Side-chain swaps in a nanobody against an ArnR1-like protein

The target was an ArnR1-like winged helix-turn-helix domain-containing protein, possibly a single domain of it: MKRKRSRTDIIHDMLRCILEKNNRIKPTHLMYKSNLSHSQMNLYLEELLKMGLIGKIAEKGKTLIMTTTKGTDFYRQYSQMREFEKTFGLE

The starting nanobody, numbered sequentially along its chain: QVQLQESGGGLVQAGGSLRLSCVASGRISSNSIMVWFRQAPGKERKFVAAILNGIIKYAESVKGRFTISRDNAKNTVHLQMNSLKPEDTAVYYCHSINFALKEEYWGKGTQVTVSS

All structures and binding changes here were computed from predicted interfaces, and none was measured.

1. When N to D at position 31 was introduced in the binder's CDR1, the predicted complex was tighter. D31 kept the backbone hydrogen bond to target Q80 and added a hydrogen bond to target Q77. A carboxylate readily accepts such bonds from a glutamine amide, which may explain the gain. This mutant became the running best.

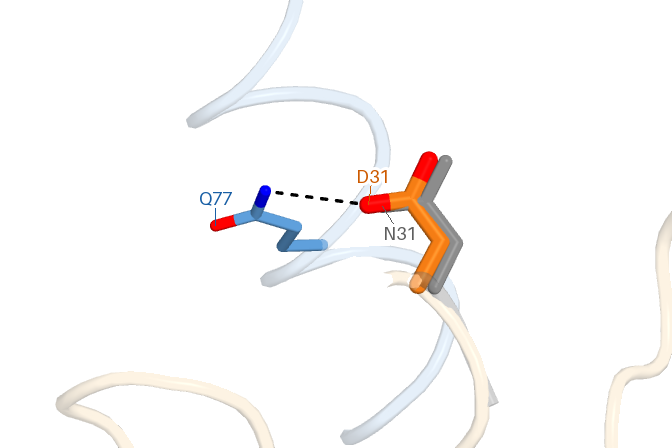
N to D at position 31 beside target Q77, with the old side chain gray, the new one orange and target residues blue. In every panel, a dashed line is a polar contact in that particular model; the discussion ignores those that don't recur across predictions.

2. The mutant combining D to Y at position 31 with L to N at position 52, in CDR2, was expected to bind less avidly than the running best. Y31 reached target D73 but gave up the hydrogen bonds to Q77 and Q80, while N52 added one to the Q77 backbone. Either swap could have been responsible, and both were dropped.

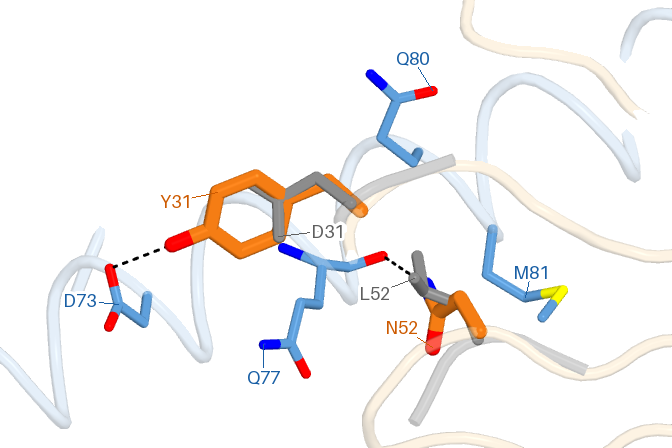
D to Y at position 31 and L to N at position 52, with target D73, Q77, Q80 and M81.

3. For N to S at position 53 with I to P at position 97, the computed result was a large loss of binding. Binder N53 had hydrogen-bonded to target Q77, and I97, in CDR3, had grazed target F84. The mutant could not be placed reliably. Proline may have distorted the base of CDR3, but its effect was not isolated.

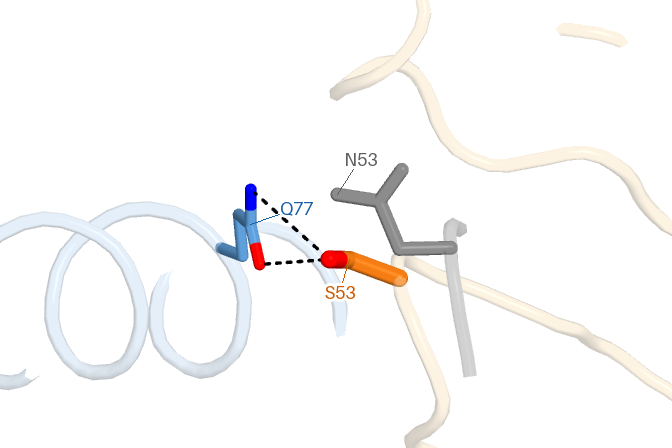
N to S at position 53, with target Q77.

4. Probably, F to E at position 99 left the binder holding the target far less tightly. This CDR3 ring had lain against target Q80, E83, F84 and T87. No dependable complex emerged, perhaps because glutamate removed a broad nonpolar surface and brought a negative charge toward E83.

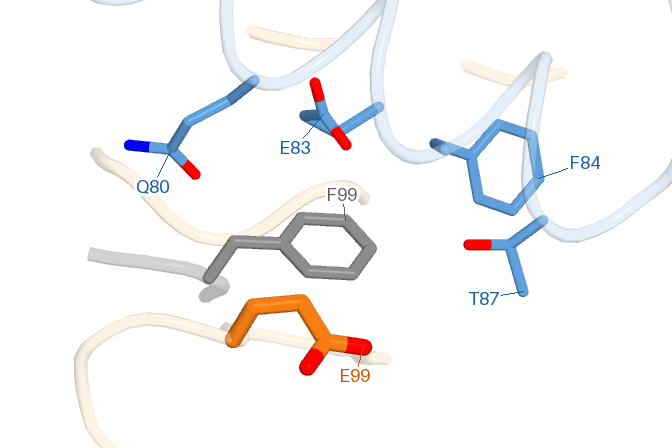
F to E at position 99, with target Q80, E83, F84 and T87.

5. The complex bearing D to Y at position 31 and A to Y at position 50 was likely looser than with the running best, and its geometry was uncertain. Binder A50, in CDR2, had sat against target M81, where a tyrosine might not fit. The mutant also lacked the hydrogen-bonding D31 side chain, so the cause remained open.

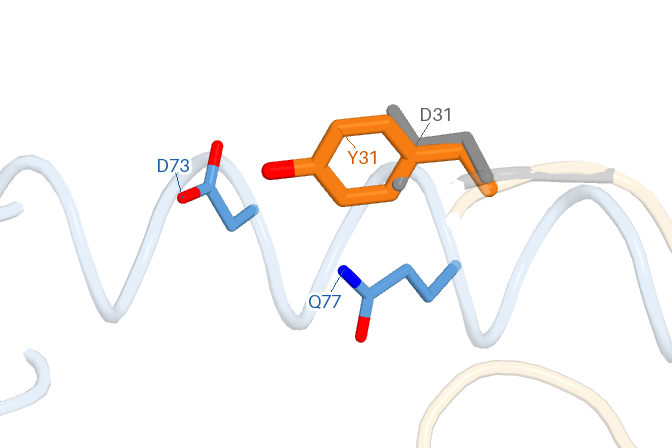
D to Y at position 31, laid onto the earlier design's pose, with target D73 and Q77.

6. When I to F at position 55 was introduced in CDR2, the modelled complex tightened. F55 kept the contacts with target Q77, Y78 and M81 and also reached F74, suggesting that a larger, flat ring covered this partly aromatic patch better. Nearby, binder A50 shifted from target M81 to F84, L52 met M81, and K57 hydrogen-bonded to the backbone of target L90. The swap was carried forward.

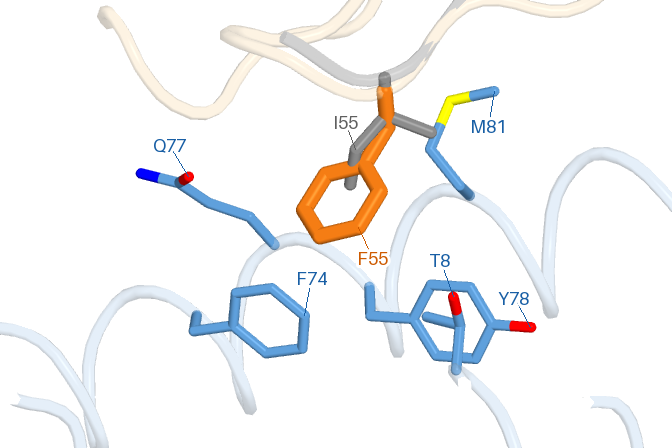
I to F at position 55, with target T8, F74, Q77, Y78 and M81.

7. The F to H mutant at position 99 was predicted to bind far less avidly than the running best. H99 kept the backbone hydrogen bond to target Q80, still touched E83 and F84, and added a bond to the F84 backbone, but no longer rested against Q80. That extra bond apparently could not compensate for a smaller, more polar ring.

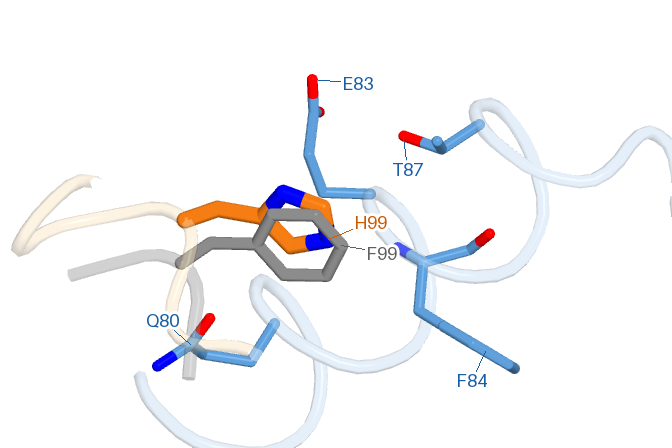
F to H at position 99, with target Q80, E83, F84 and T87.

8. For A to G at position 100, computed binding was on a par with the running best. Both versions of this CDR3 residue only brushed target Q80, so the methyl group seemed to contribute little. Alanine stayed.

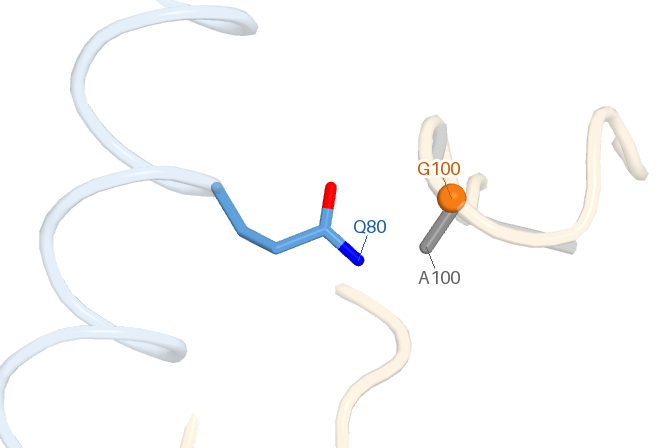
A to G at position 100, with target Q80.

9. Probably, S to K at position 30 together with N to G at position 53 left the binder holding the target more tightly. In CDR1, S30 had made no lasting contact, whereas K30 formed a salt bridge with target D73, despite lying near the positive R76. G53 surrendered the hydrogen bond to target Q77. The salt bridge was a plausible source of the gain, though glycine might also have eased the CDR2 turn. Both swaps entered the running best.

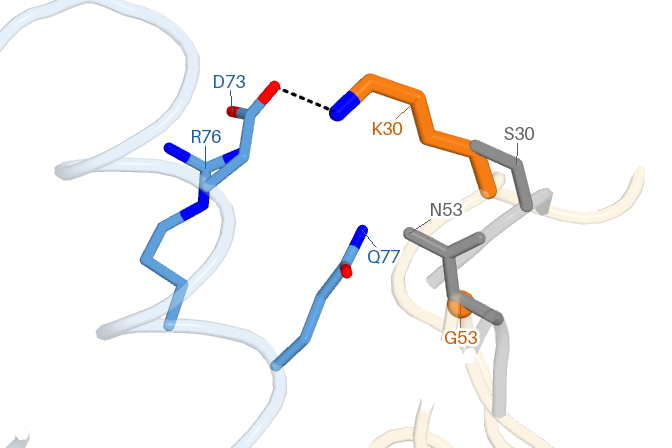
S to K at position 30 and N to G at position 53, with target D73, R76 and Q77.

10. The complex bearing L to F at position 52 and F to V at position 55 was likely much looser than with the running best. Binder L52 had touched target Q77, Q80 and M81, and F55 had covered the patch around F74 and Y78. No credible arrangement was found for the mutant. Crowding at 52, lost coverage at 55, or both might account for this.

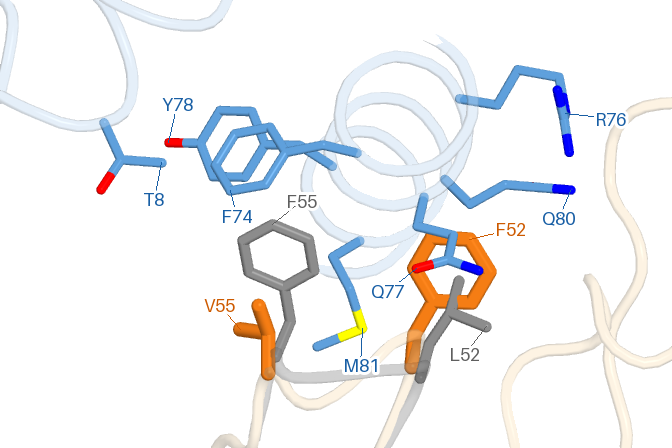
L to F at position 52 and F to V at position 55, laid onto the earlier design's pose, with target residues including F74, Q77, Y78 and M81.

11. When A to G at position 100 was introduced into the newer running best, the predicted complex was no different in strength. The residue again only skimmed target Q80. Binder K57 picked up a contact with target E85 without evident benefit, and the swap was not kept.

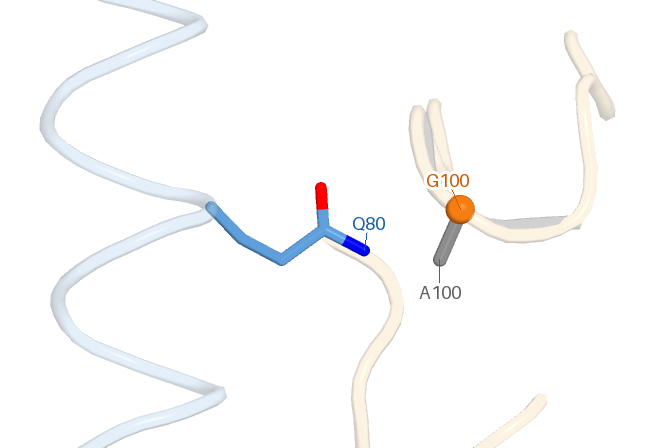
A to G at position 100, with target Q80.

12. The V to R mutant at position 35, in CDR1, was expected to bind much less avidly than the running best. R35 still touched target F84, as valine had, but the binder shifted. Its framework F37 lost target F84 and F88, and its F47 lost target L90. A long, charged side chain seemed to pry this hydrophobic cluster apart.

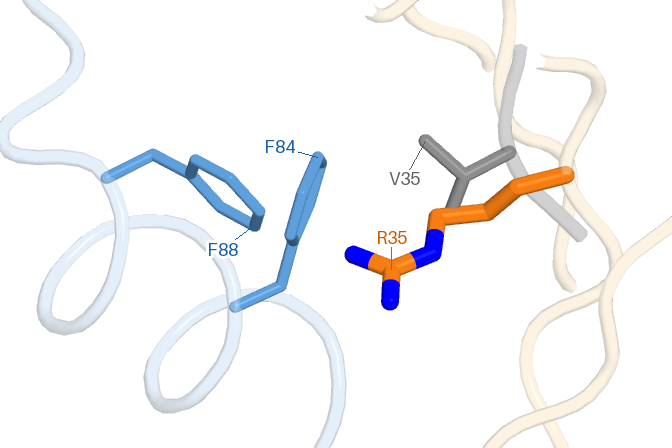
V to R at position 35, with target F84 and F88.

13. For F to Y at position 55 with F to Q at position 99, the modelled result was a large loss of binding. Y55 kept the old ring's contacts and added target T8. Q99 kept its backbone bond to target Q80 and its contact with E83, but no longer lay against Q80 or F84. Binder L52 also lost Q80 and M81. The earlier swaps at 99 made glutamine the likelier cause, although tyrosine was never tested alone.

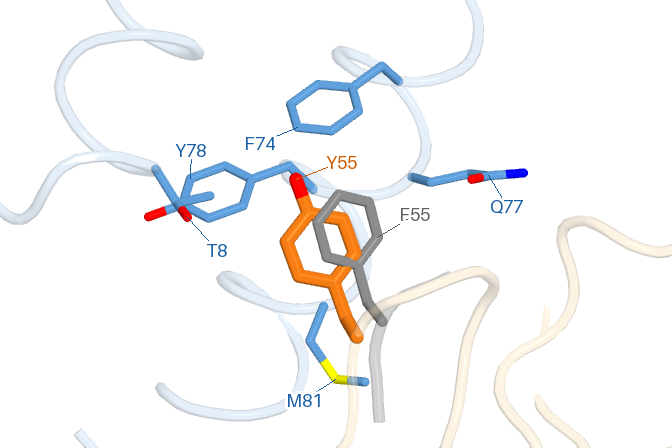
F to Y at position 55, with target T8, F74, Q77, Y78 and M81.

14. Probably, D to L at position 31 left the binder holding the target about as tightly. D31 by now formed a salt bridge with target R76 and a hydrogen bond to Q77, whereas L31 simply leaned on R76. Binder K30 was no longer close to that arginine, and K57 touched target E85. Nonpolar contact and reduced repulsion may have offset the lost bonds. D31 was retained.

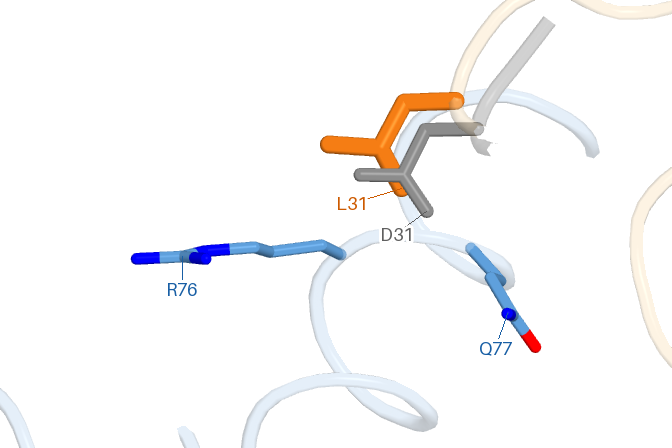
D to L at position 31, with target R76 and Q77.

15. The complex bearing K to Q at position 57, in CDR2, was likely looser than with the running best. Lysine had lain along target L90 and hydrogen-bonded to its backbone. The shorter, neutral glutamine instead touched M81 and E85 and hydrogen-bonded to E85, which apparently did not make up for leaving L90.

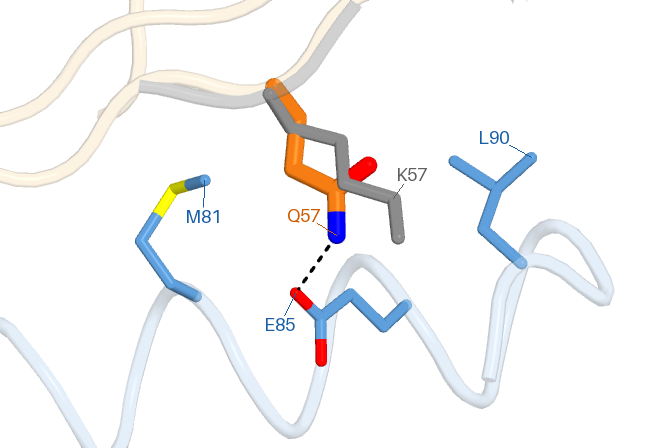
K to Q at position 57, with target M81, E85 and L90.

16. When F to L at position 55 was introduced, the predicted complex was weaker. Like the original isoleucine, leucine touched target Q77, Y78 and M81 but missed F74. Binder L52 also lost M81, though K57 gained E85. Hydrophobicity alone seemed insufficient here without the ring's reach.

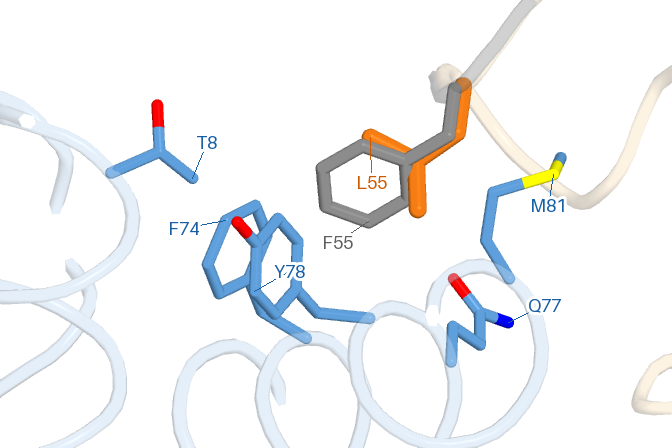
F to L at position 55, with target T8, F74, Q77, Y78 and M81.

17. The L to V mutant at position 52 was predicted to bind more avidly than the running best. V52 kept target Q77 and M81 and released Q80. Binder D31, A50 and K57 gained contacts with target R76, M81 and E85, respectively, while binder I33 lost M81. The smaller side chain may have let its neighbors settle closer. This mutant became the running best.

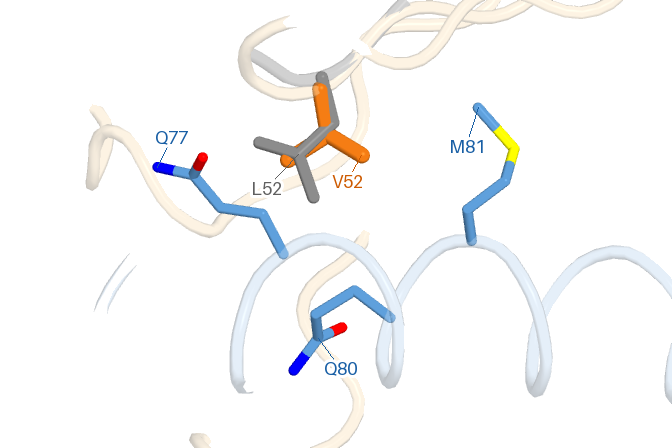
L to V at position 52, with target Q77, Q80 and M81.

18. For K to H at position 57, computed binding matched the running best. Histidine lacked lysine's salt bridge to target E85 and its bond to the L90 backbone, but hydrogen-bonded to E85 and touched M81, E85 and L90. Binder F99 lost target T87. Unlike glutamine, histidine stayed against L90, hinting that this contact mattered more than charge. Lysine remained.

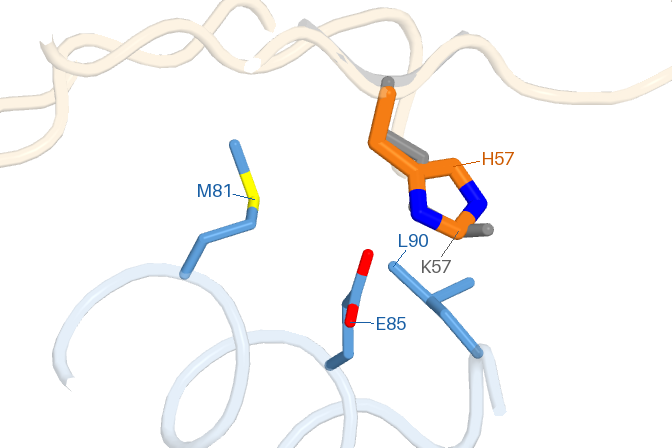
K to H at position 57, with target M81, E85 and L90.

19. Probably, G to Y at position 54 left binding about as tight as before. This CDR2 glycine had scarcely reached target Q77, and tyrosine found no consistent partner, so its bulk presumably lay outside the interface. The swap was not adopted.

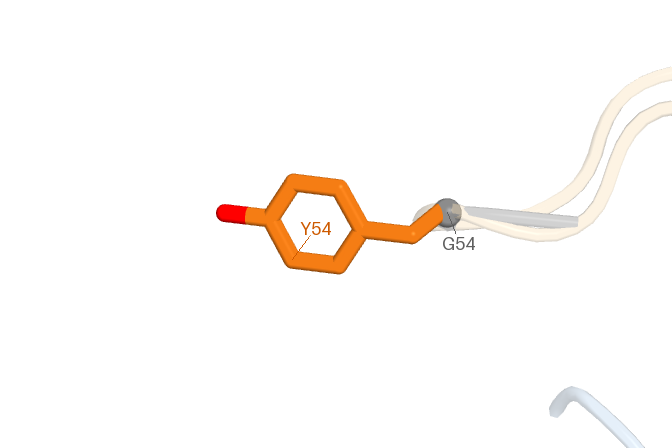
G to Y at position 54, with no target residue close enough to be drawn.

The overall best was mutant 17, carrying K30, D31, V52, G53 and F55, with a confidently modelled interface and far better predicted binding than the start: QVQLQESGGGLVQAGGSLRLSCVASGRISKDSIMVWFRQAPGKERKFVAAIVGGFIKYAESVKGRFTISRDNAKNTVHLQMNSLKPEDTAVYYCHSINFALKEEYWGKGTQVTVSS

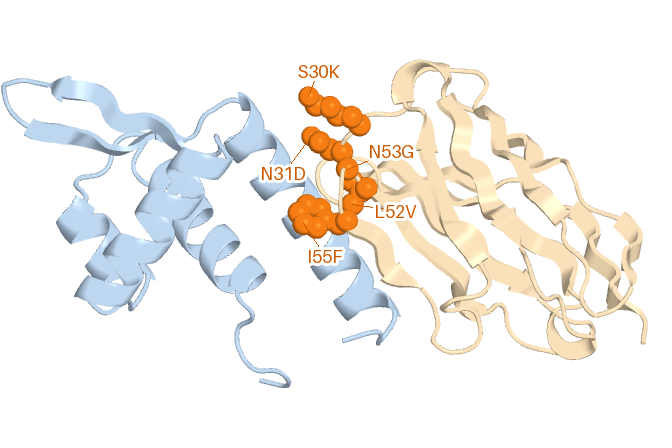
The whole final complex, with the target pale blue, the binder pale orange and side chains that differ from the start as orange spheres.

The predictions favored a binder that covered the target's helical face from D73 to F88, plus loop residue L90, mainly with nonpolar side chains. Target F84 was central, surrounded by binder I33, V35, F37, F47, A50 and F99. Phenylalanine was preferred at binder position 99, and also at 55, where it reached target F74. Position 52 did best with a compact valine against target Q77 and M81.

At the edges, the predictions favored binder K30 opposite target D73, though only tested together with G53, and D31 beside target R76 and Q77, where leucine did about as well. Position 57 suited lysine or histidine, both touching target L90, while 54 and 100 tolerated the swaps tried. They argued against polar or charged replacements at 99, arginine at 35, aliphatic residues at 55 and glutamine at 57. Y31, Y50, N52, F52, S53, Y55 and P97 appeared in the binder only within losing pairs, so their individual effects remained unresolved.